Client: The target is a solute-binding protein family 5 domain-containing protein from Bacteria, possibly one domain of it: MINSHFQAVEKTINDDPLVITFDLERIYTSQIRAYIKGKINFADGTSLALFQHVQIAENGLDITDYRYHYMNADGQMIFRYDNAPHHREIETFPHHKHLQTGLQCAIMPTVKDILREIDLIIMEALI
The starting binder is an antibody Fv, with heavy chain HC and light chain LC: VH: EVQLQQSGAELVKPGASVKLSCTASGFTSTRSSFHWVKQRPEQGLEWIGRIYLADGDTRYDPKFQGKATITADTSSNSAYLQVSSLTSEDTAVYYCARPDNNNNEFPYWGQGTSVTVSS VL: DIQMTQTTSSLSASLGDRVTISCRASQDIEYYLNWYQQKPDGTVKLLIYYTVFLGSGVPSRFSGSGSGTDYSLTISNLEQEDVATYFCQQGYDFPLTFGGGTKLEIK

Co-folded model of the target and the binder:
């Protein structure tokens, strides 16, 4: 069910100790397709732009498209995970990670994985 | 300004039940929870449980399962703690506490409600 | 259940001192460690959340540190108003649990 999935995404964000505010929008494009998008703000002034498109399939819910764009206070990218089909040369195609230093192979992360990575980046900068 | 106002002190007999209340002002989000914390005289803080307002989900410390019941009324921005089958072990100050979101740190605390169980 | 241990139950120090209060978890809690101050009148205040972040209105003479199972609260330039009991609390997993507390007194 799309509603319960988006509720779980929001709960995951809401449970994170370093999230200060977030604003998410759900857009239902049909009875079986929807996306959630928005911005999450963290305690250190960094932010995550989140986009996730889902579709009801025979055996559950498919995440068909995603973009998790993490940036500093000036809007400069720290990393981005997405599955846009532009990098056919990588082993994890279409899934990949962008850094300021370049492209890396990556499997599809969960929202919880992304938030945990961000929390650790924030902590590494403070220690 | 967020404030948590708790109900007044209770003097109750063993075997009875008590229902304590906590009302929040300046804080209207259903994306947060109410937590309850017990402190027996001259002892430490003990987490009882919480209710998440968005879906009504409750979690309890196993020690309080069946002893404590947490409910909420979102229309009055209030939560309740019922403690049943009271014994002298239930004599304590009971605090309500809230996070900003549904995380597990508590920037907001009520003033505490003293419950005394005596015959 | 995650057990939180504060081995020092009471601590006596002088005005202006630096004091450190330790807290140990029975397992890795991944920085999900909070510190609270309880004044003698029973008032509870969040000092530190997620190991290092100051609560609202908390003076910078309070600081937190640690990782894994071992965490600390440091109070620099001890003041009379710091007479209180200090509790650590893990937010990693339910049930949430507190340390036993460390009562701080001024000599």
């Amino acid at each position: 069910m799309i509603n319960s999935h988006f509720q779980a995404v929001e709960k995951t964000i809401n449970d994170d100790p370093l999230v200060i505010t977030f604003d998410l929008e759900r857009i239902y494009t049909s009875q079986i397709r929807a996306y959630i998008k928005g911005k999450i703000n963290f305690a250190d002034g960094t932010s995550l732009a989140l986009f996730q498109h889902v579709q009801i399939a025979e055996n559950g819910l498919d995440i068909t498209d995603y973009r998790y764009h993490y940036m500093n206070a000036d809007g400069q990218m720290i990393f981005r995970y997405d599955n846009a089909p532009h990098h056919r040369e990588i082993e994890t195609f279409p899934h990949h990670k962008h850094l300021q230093t370049g492209l890396q192979c990556a499997i599809m992360p969960t929202v919880k994985d992304i938030l945990r990575e961000i929390d650790l980046i924030i902590m590494e900068a403070l220690i | 300004e967020v404030q948590l106002q708790q109900s007044g002190a209770e003097l109750v007999k063993p075997g009875a039940s008590v229902k304590l209340s906590c009302t929040a002002s300046g804080f209207t989000s259903t994306r947060s929870s109410f937590h309850w914390v017990k402190q027996r005289p001259e002892q430490g803080l003990e987490w009882i449980g919480r209710i998440y307002l968005a879906d009504g989900d409750t979690r309890y410390d196993p020690k309080f399962q069946g002893k404590a019941t947490i409910t909420a009324d979102t229309s009055s921005n209030s939560a309740y703690l019922q403690v049943s089958s009271l014994t002298s072990e239930d004599t304590a100050v009971y605090y309500c506490a809230r996070p900003d979101n549904n995380n597990n740190e508590f920037p907001y605390w009520g003033q505490g409600t003293s419950v005394t169980v005596s015959s | 259940d995650i057990q939180m241990t504060q081995t020092t139950s009471s601590l006596s120090a002088s005005l202006g001192d630096r004091v450190t209060i330790s807290c140990r978890a029975s397992q890795d809690i991944e920085y999900y460690l909070n510190w609270y101050q309880q004044k003698p009148d029973g008032t509870v205040k969040l000092l530190i959340y997620y190991t290092v972040f100051l609560g609202s209105g908390v003076p910078s003479r309070f600081s937190g540190s640690g990782s894994g199972t071992d965490y600390s609260l440091t109070i620099s330039n001890l003041e009379q108003e710091d007479v209180a009991t200090y509790f650590c609390q893990q937010g990693y997993d339910f049930p949430l649990t507190f340390g036993g507390g460390t009562k701080l007194e001024i000599k």
Where does the antibody sit?

Consultant: Residues are numbered sequentially along each chain. Every structure and binding outcome discussed here is computed, not measured in a laboratory. The modelled site combines a polar patch around target Lys11, Asn14 and Asp15, a loop and strand running from Asp16 to Leu24, and a greasy helix face with Met123, Leu126 and Ile127. HC covers mainly the first two: Arg31 and Tyr52 reach Asn14, and the CDR-H3 residues Asn101, Asn102 and Asn103 line up along Asn14 to Val19. LC covers the helix with Tyr31, Tyr50, Val52 and Phe53, while its Glu30 pairs with target Arg116.

Client: Take HC N103Q + HC E105W, both in CDR-H3. What happens?

Consultant: In the starting design, Asn103 shares a backbone-to-backbone hydrogen bond with target Asn14 and packs on Pro17, which Glu105 only grazes. Predicted binding is greatly improved, so this variant becomes the incumbent. The Gln103 side chain now hydrogen-bonds to the backbone of Asp16 and Val19 and keeps the Pro17 packing, while Trp105 bonds to the backbone of Pro17. HC Asn101 also gains a bond to the backbone of Ile20. Gln's longer amide probably helps it reach these groups, but the two mutations are not separated.

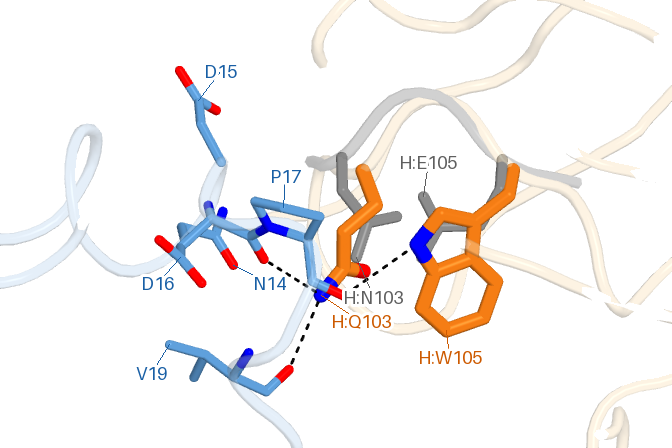
HC N103Q + HC E105W, with old side chains in gray, new ones in orange and target residues Asn14, Asp15, Asp16, Pro17 and Val19 in blue. Throughout, dashed lines are the polar contacts of just the one model drawn; the text counts only contacts that most of the models share.

Client: Next to that, in the same loop, is HC N101E. How does it fare?

Consultant: Asn101 packs on target Asn14, and its side chain hydrogen-bonds to the backbone of Val19 and Ile20. With Glu there, the predicted effect is strongly negative, and the incumbent stays. The model no longer places the antibody with confidence, so there are no new contacts to interpret. Glu is longer than Asn and charged, and either change may be unwelcome here.

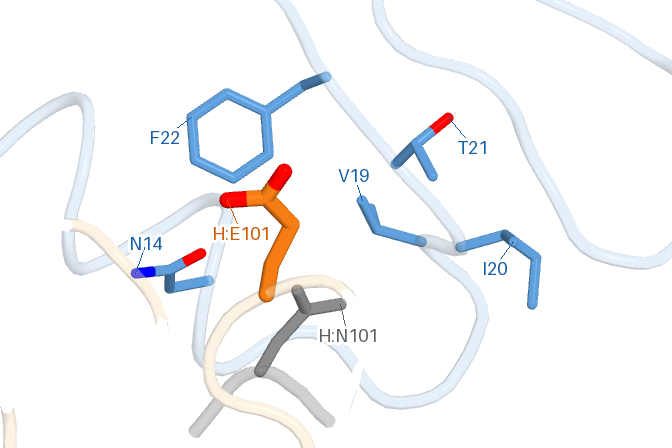
HC N101E beside target residues Asn14, Val19, Ile20, Thr21 and Phe22.

Client: What if the same position loses its polarity instead, with HC N101V?

Consultant: The contacts at stake are the same: Asn14 packing and the two bonds to the Val19 and Ile20 backbone. This variant is expected to be a much weaker binder than the incumbent, which is retained. Again the complex has no reliable placement. Val's side chain cannot hydrogen-bond, so losing those two bonds is a likely part of the cause.

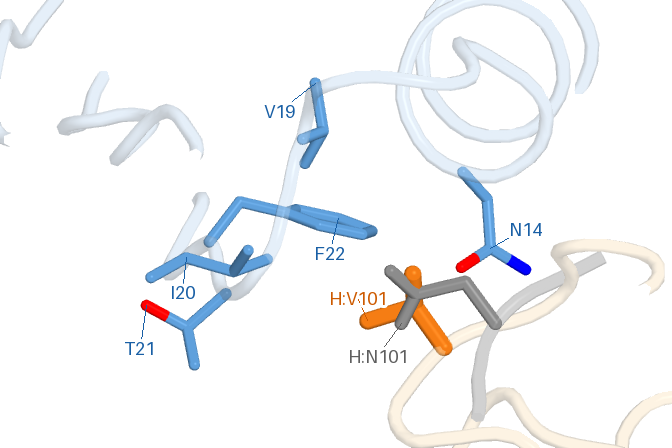
HC N101V beside target residues Asn14, Val19, Ile20, Thr21 and Phe22.

Client: Turning to the light chain, consider LC Y31G + LC V52I.

Consultant: Tyr31, in CDR-L1, packs on target Met123 and Ile127. Val52, in CDR-L2, also rests on Met123. Predicted binding is greatly reduced, and the incumbent carries on. No trustworthy interface emerges for the pair. Gly has no side chain to cover the greasy helix, which may matter more than the modest Val-to-Ile change, but the pair cannot settle that.

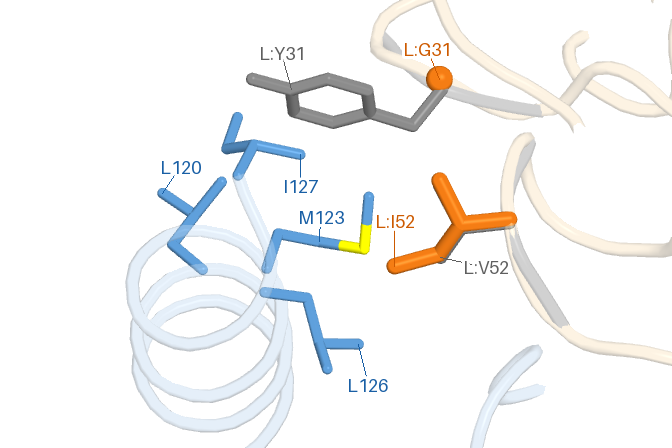
LC Y31G + LC V52I laid onto the earlier design's pose, near target residues Leu120, Met123, Leu126 and Ile127.

Client: Back at HC 101, how about N101D, which nearly keeps Asn's size?

Consultant: It replaces the same neutral side chain that bonds to the Val19 and Ile20 backbone. The variant is expected to be a far weaker binder, so the incumbent is unchanged. The model cannot settle on a binding arrangement. Since Asp is about as large as Asn, the added negative charge is the likelier problem.

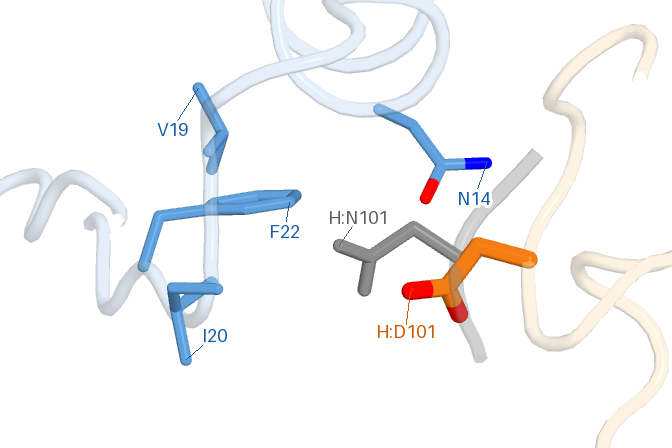
HC N101D beside target residues Asn14, Val19, Ile20 and Phe22.

Client: And HC R31S + HC N101G, one in CDR-H1 and one in CDR-H3?

Consultant: In the incumbent, Arg31 forms a salt bridge with target Glu10, makes a backbone hydrogen bond to Asn14 and packs on Phe22. Asn101 has the contacts already described. Predicted binding drops sharply, and neither mutation is kept. Ser31 and Gly101 are each left with only a slight touch on Asn14. HC Asn102 loses its packing and backbone-to-backbone bond there, and Gln103 loses Asp16, although Trp105 now packs on Pro17. Both replacements are smaller and give up side-chain contacts, but their shares of the loss are unknown.

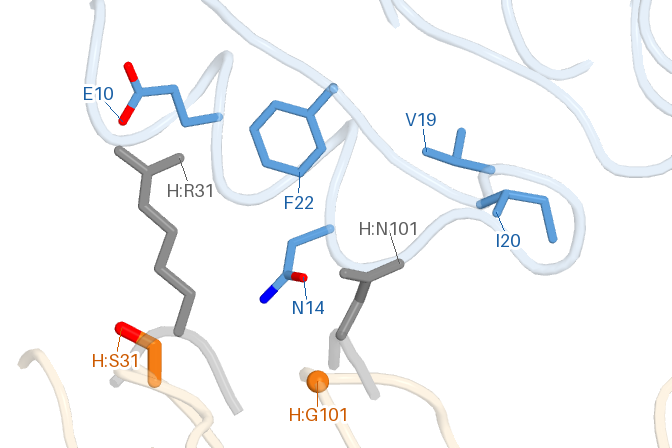
HC R31S + HC N101G beside target residues Glu10, Asn14, Val19, Ile20 and Phe22.

Client: Does the amide survive a longer arm? The variant is HC N101Q + LC E30W.

Consultant: Asn101 still anchors to Asn14, Val19 and Ile20, while LC Glu30 in CDR-L1 packs on target Arg116 and forms a salt bridge with it. The predicted effect is strongly negative, and the incumbent holds. Neither new residue has a dependable position. Trp30 cannot replace Glu's charge pairing with Arg116, and Gln101 is longer than Asn, so either could contribute.

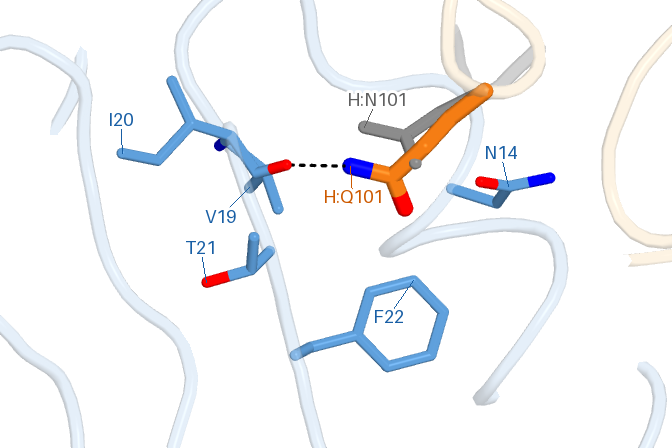
HC N101Q, one of this variant's two mutations, beside target residues Asn14, Val19, Ile20, Thr21 and Phe22.

Client: What does LC Y31K do on its own?

Consultant: Tyr31 lays its ring against Met123 and Ile127 of the target helix. With Lys, predicted binding is much reduced, and the incumbent remains in place. No credible pose is found. A charged side chain probably suits this greasy surface poorly, and here no second mutation clouds the result.

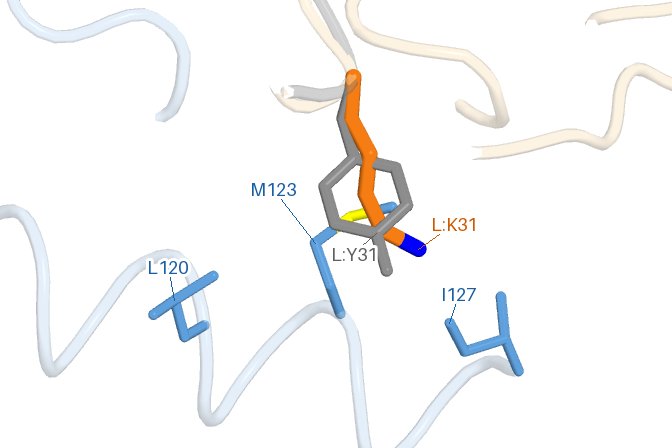
LC Y31K laid onto the earlier design's pose, near target residues Leu120, Met123 and Ile127.

Client: Then a gentler change at that position, alongside its neighbor: LC Y31F + LC Y32D.

Consultant: Tyr31 has the same two helix contacts, and Tyr32 packs on target Pro17. Predicted binding is essentially unchanged, so the incumbent is not replaced. Phe31 keeps the packing on Met123 and Ile127, while Asp32 makes little contact with Pro17. Elsewhere, HC Arg31 loses Glu10 and Gln103 loses Asp16 and Pro17, but HC Trp105 and LC Tyr49 now pack on Ile20, and HC Asn102 adds a backbone bond to Asn14. Phe preserves the aromatic ring, which may explain why the helix contact survives.

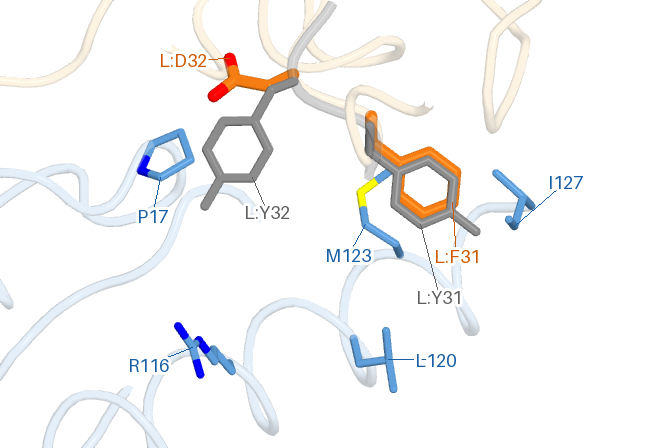
LC Y31F + LC Y32D beside target residues Pro17, Arg116, Leu120, Met123 and Ile127.

Client: What about HC Q103S + LC Y31I?

Consultant: Gln103 hydrogen-bonds to the backbone of Asp16 and Val19 and packs on Pro17. Tyr31 covers Met123 and Ile127. The variant is expected to be a far weaker binder, and both original residues stay. The model gives no firm placement. Ser is much shorter than Gln, and Ile is greasy but lacks a ring. Either loss may matter, and this pair cannot rank them.

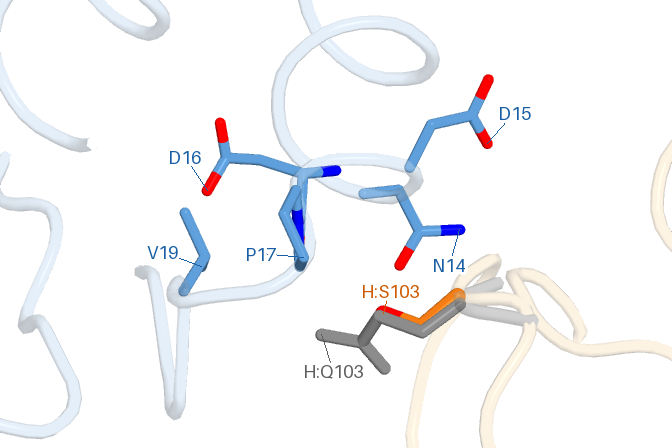
HC Q103S, one of this variant's two mutations, laid onto the earlier design's pose near target residues Asn14, Asp15, Asp16, Pro17 and Val19.

Client: Now HC Q103E alone, close to Gln in size but charged.

Consultant: The same Asp16, Val19 and Pro17 contacts are in question. Predicted binding falls a long way, and Gln103 stays in the incumbent. Glu103 does gain a salt bridge with target Lys11, but it also sits near Asp15, which has the same charge. HC Asn101 loses its bonds to the Val19 and Ile20 backbone. Repulsion from Asp15 plausibly offsets the Lys11 pairing.

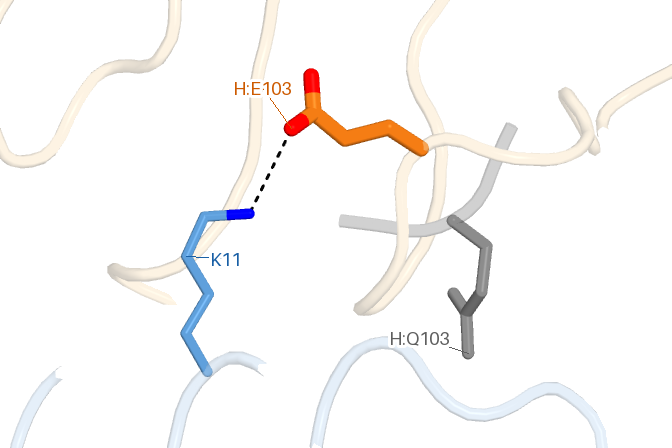
HC Q103E in its new pose with the old binder laid over it, near target residue Lys11.

Client: HC D100L is also in CDR-H3. What does it change?

Consultant: Asp100 has no steady contact with the target. Predicted binding is improved, and this variant becomes the new incumbent. Leu100 packs on target Ile20, HC Arg31 gains a side-chain bond to the backbone of Phe22, and LC Phe53 reaches Ile122. Swapping an idle charge for a greasy side chain beside Ile20 is the likely benefit.

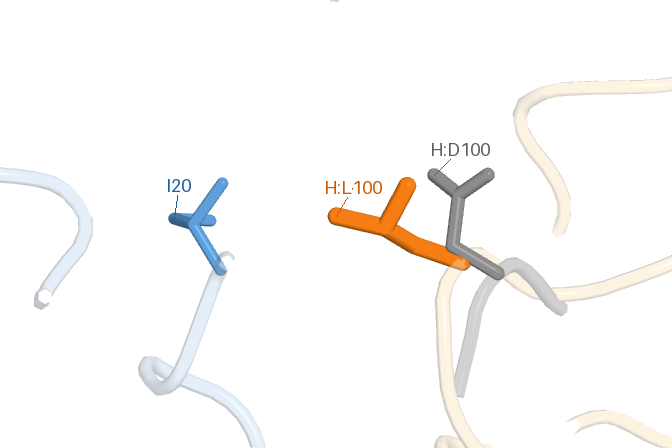
HC D100L beside target residue Ile20.

Client: On that incumbent, try HC R31I + LC Y31P.

Consultant: HC Arg31 now packs on Asn14 and Phe22, with hydrogen bonds to Asn14 and the Phe22 backbone. LC Tyr31 still covers Met123 and Ile127. Predicted binding is greatly reduced, so neither mutation is adopted. The modelled complex is too uncertain to read contacts from. Ile cannot replace Arg's side-chain hydrogen bond, and Pro lacks Tyr's aromatic ring, but the blame cannot be divided.

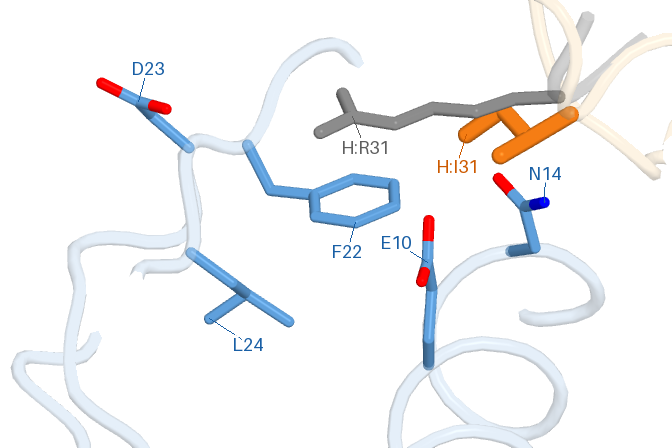
HC R31I, one of this variant's two mutations, laid onto the earlier design's pose near target residues Glu10, Asn14, Phe22, Asp23 and Leu24.

Client: Does HC N101V behave differently now that Leu100 is present?

Consultant: Asn101 still packs on Asn14 and bonds to the backbone of Val19 and Ile20. Predicted binding is again reduced, though less drastically than before Leu100, and the incumbent stands. This time there is a pose to read: Val101 packs on Asn14 and Phe22, but its hydrogen bonds are gone. Gln103 also loses Asp16 and Pro17, while Asn102 gains a backbone bond to Asn14. The extra greasy contact apparently does not repay the lost polar ones.

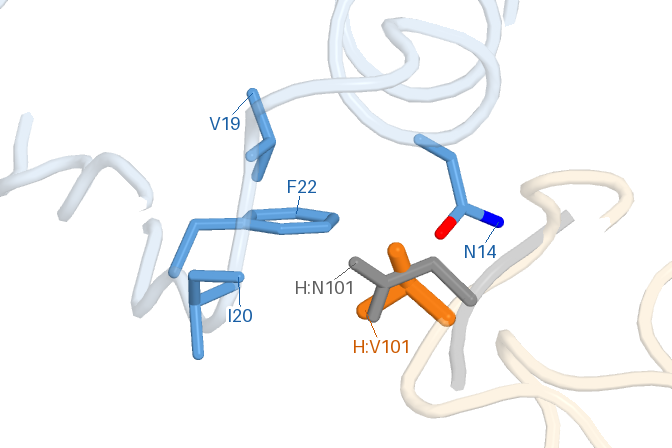
HC N101V in the Leu100 background, beside target residues Asn14, Val19, Ile20 and Phe22.

Client: And HC N102Y + LC Y49G?

Consultant: Asn102 packs on Asn14, shares a backbone-to-backbone bond with it and hydrogen-bonds to Asp15. Tyr49, a light-chain framework residue, packs on target Ala43. The variant is expected to be a much weaker binder, and the incumbent is kept. No confident interface remains to examine. Tyr is far bulkier than Asn, and Gly removes the side chain that meets Ala43, so both are suspects.

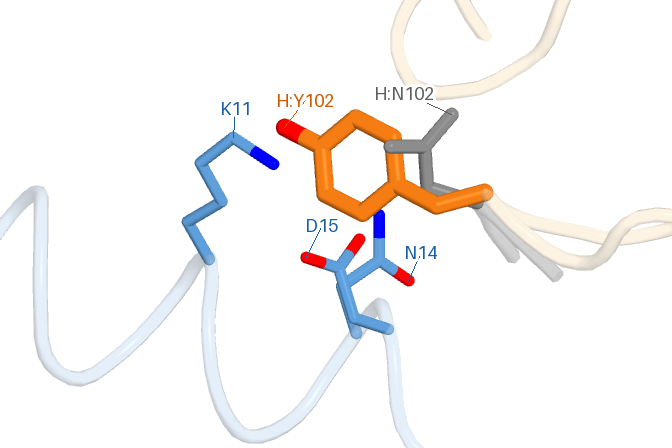
HC N102Y, one of this variant's two mutations, beside target residues Lys11, Asn14 and Asp15.

Client: Which design finishes best?

Consultant: The best is the starting Fv carrying HC D100L + HC N103Q + HC E105W, and it is predicted to bind far better than the start. Its full sequence is: VH: EVQLQQSGAELVKPGASVKLSCTASGFTSTRSSFHWVKQRPEQGLEWIGRIYLADGDTRYDPKFQGKATITADTSSNSAYLQVSSLTSEDTAVYYCARPLNNQNWFPYWGQGTSVTVSS VL: DIQMTQTTSSLSASLGDRVTISCRASQDIEYYLNWYQQKPDGTVKLLIYYTVFLGSGVPSRFSGSGSGTDYSLTISNLEQEDVATYFCQQGYDFPLTFGGGTKLEIK

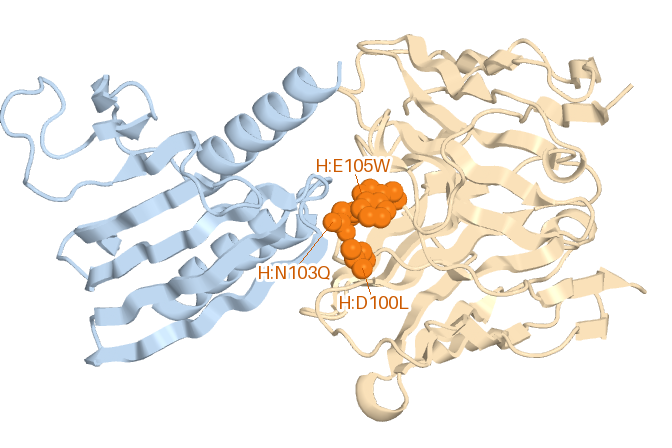
The whole final complex, with the target in pale blue, the binder in pale orange and the changed side chains as orange spheres.

Client: So what does this target want from a binder?

Consultant: The predictions favor a polar, neutral CDR-H3 with one greasy addition. At HC 101, keep Asn: Glu, Asp and Val each lower predicted binding alone, and Gly and Gln do so in company. At HC 103, Gln suits the Asp16 and Val19 backbone, whereas Glu fails alone and Ser fails in a pair. Leu at HC 100 meets Ile20. Trp105 touches Pro17, though its own contribution is never isolated. HC Arg31 and Asn102 look worth keeping, but they are only tested alongside other mutations.

On LC, position 31 favors an aromatic ring against Met123 and Ile127. Lys is clearly unfavorable there; Gly, Ile and Pro appear only in losing pairs, while Phe is tolerated beside Y32D. That same pair suggests Tyr32 is not critical. HC Tyr52 and LC Tyr50 and Phe53 make contacts throughout but are never varied, so their importance remains an inference. Above all, avoid adding negative charge at HC 101 or 103, or positive charge at LC 31.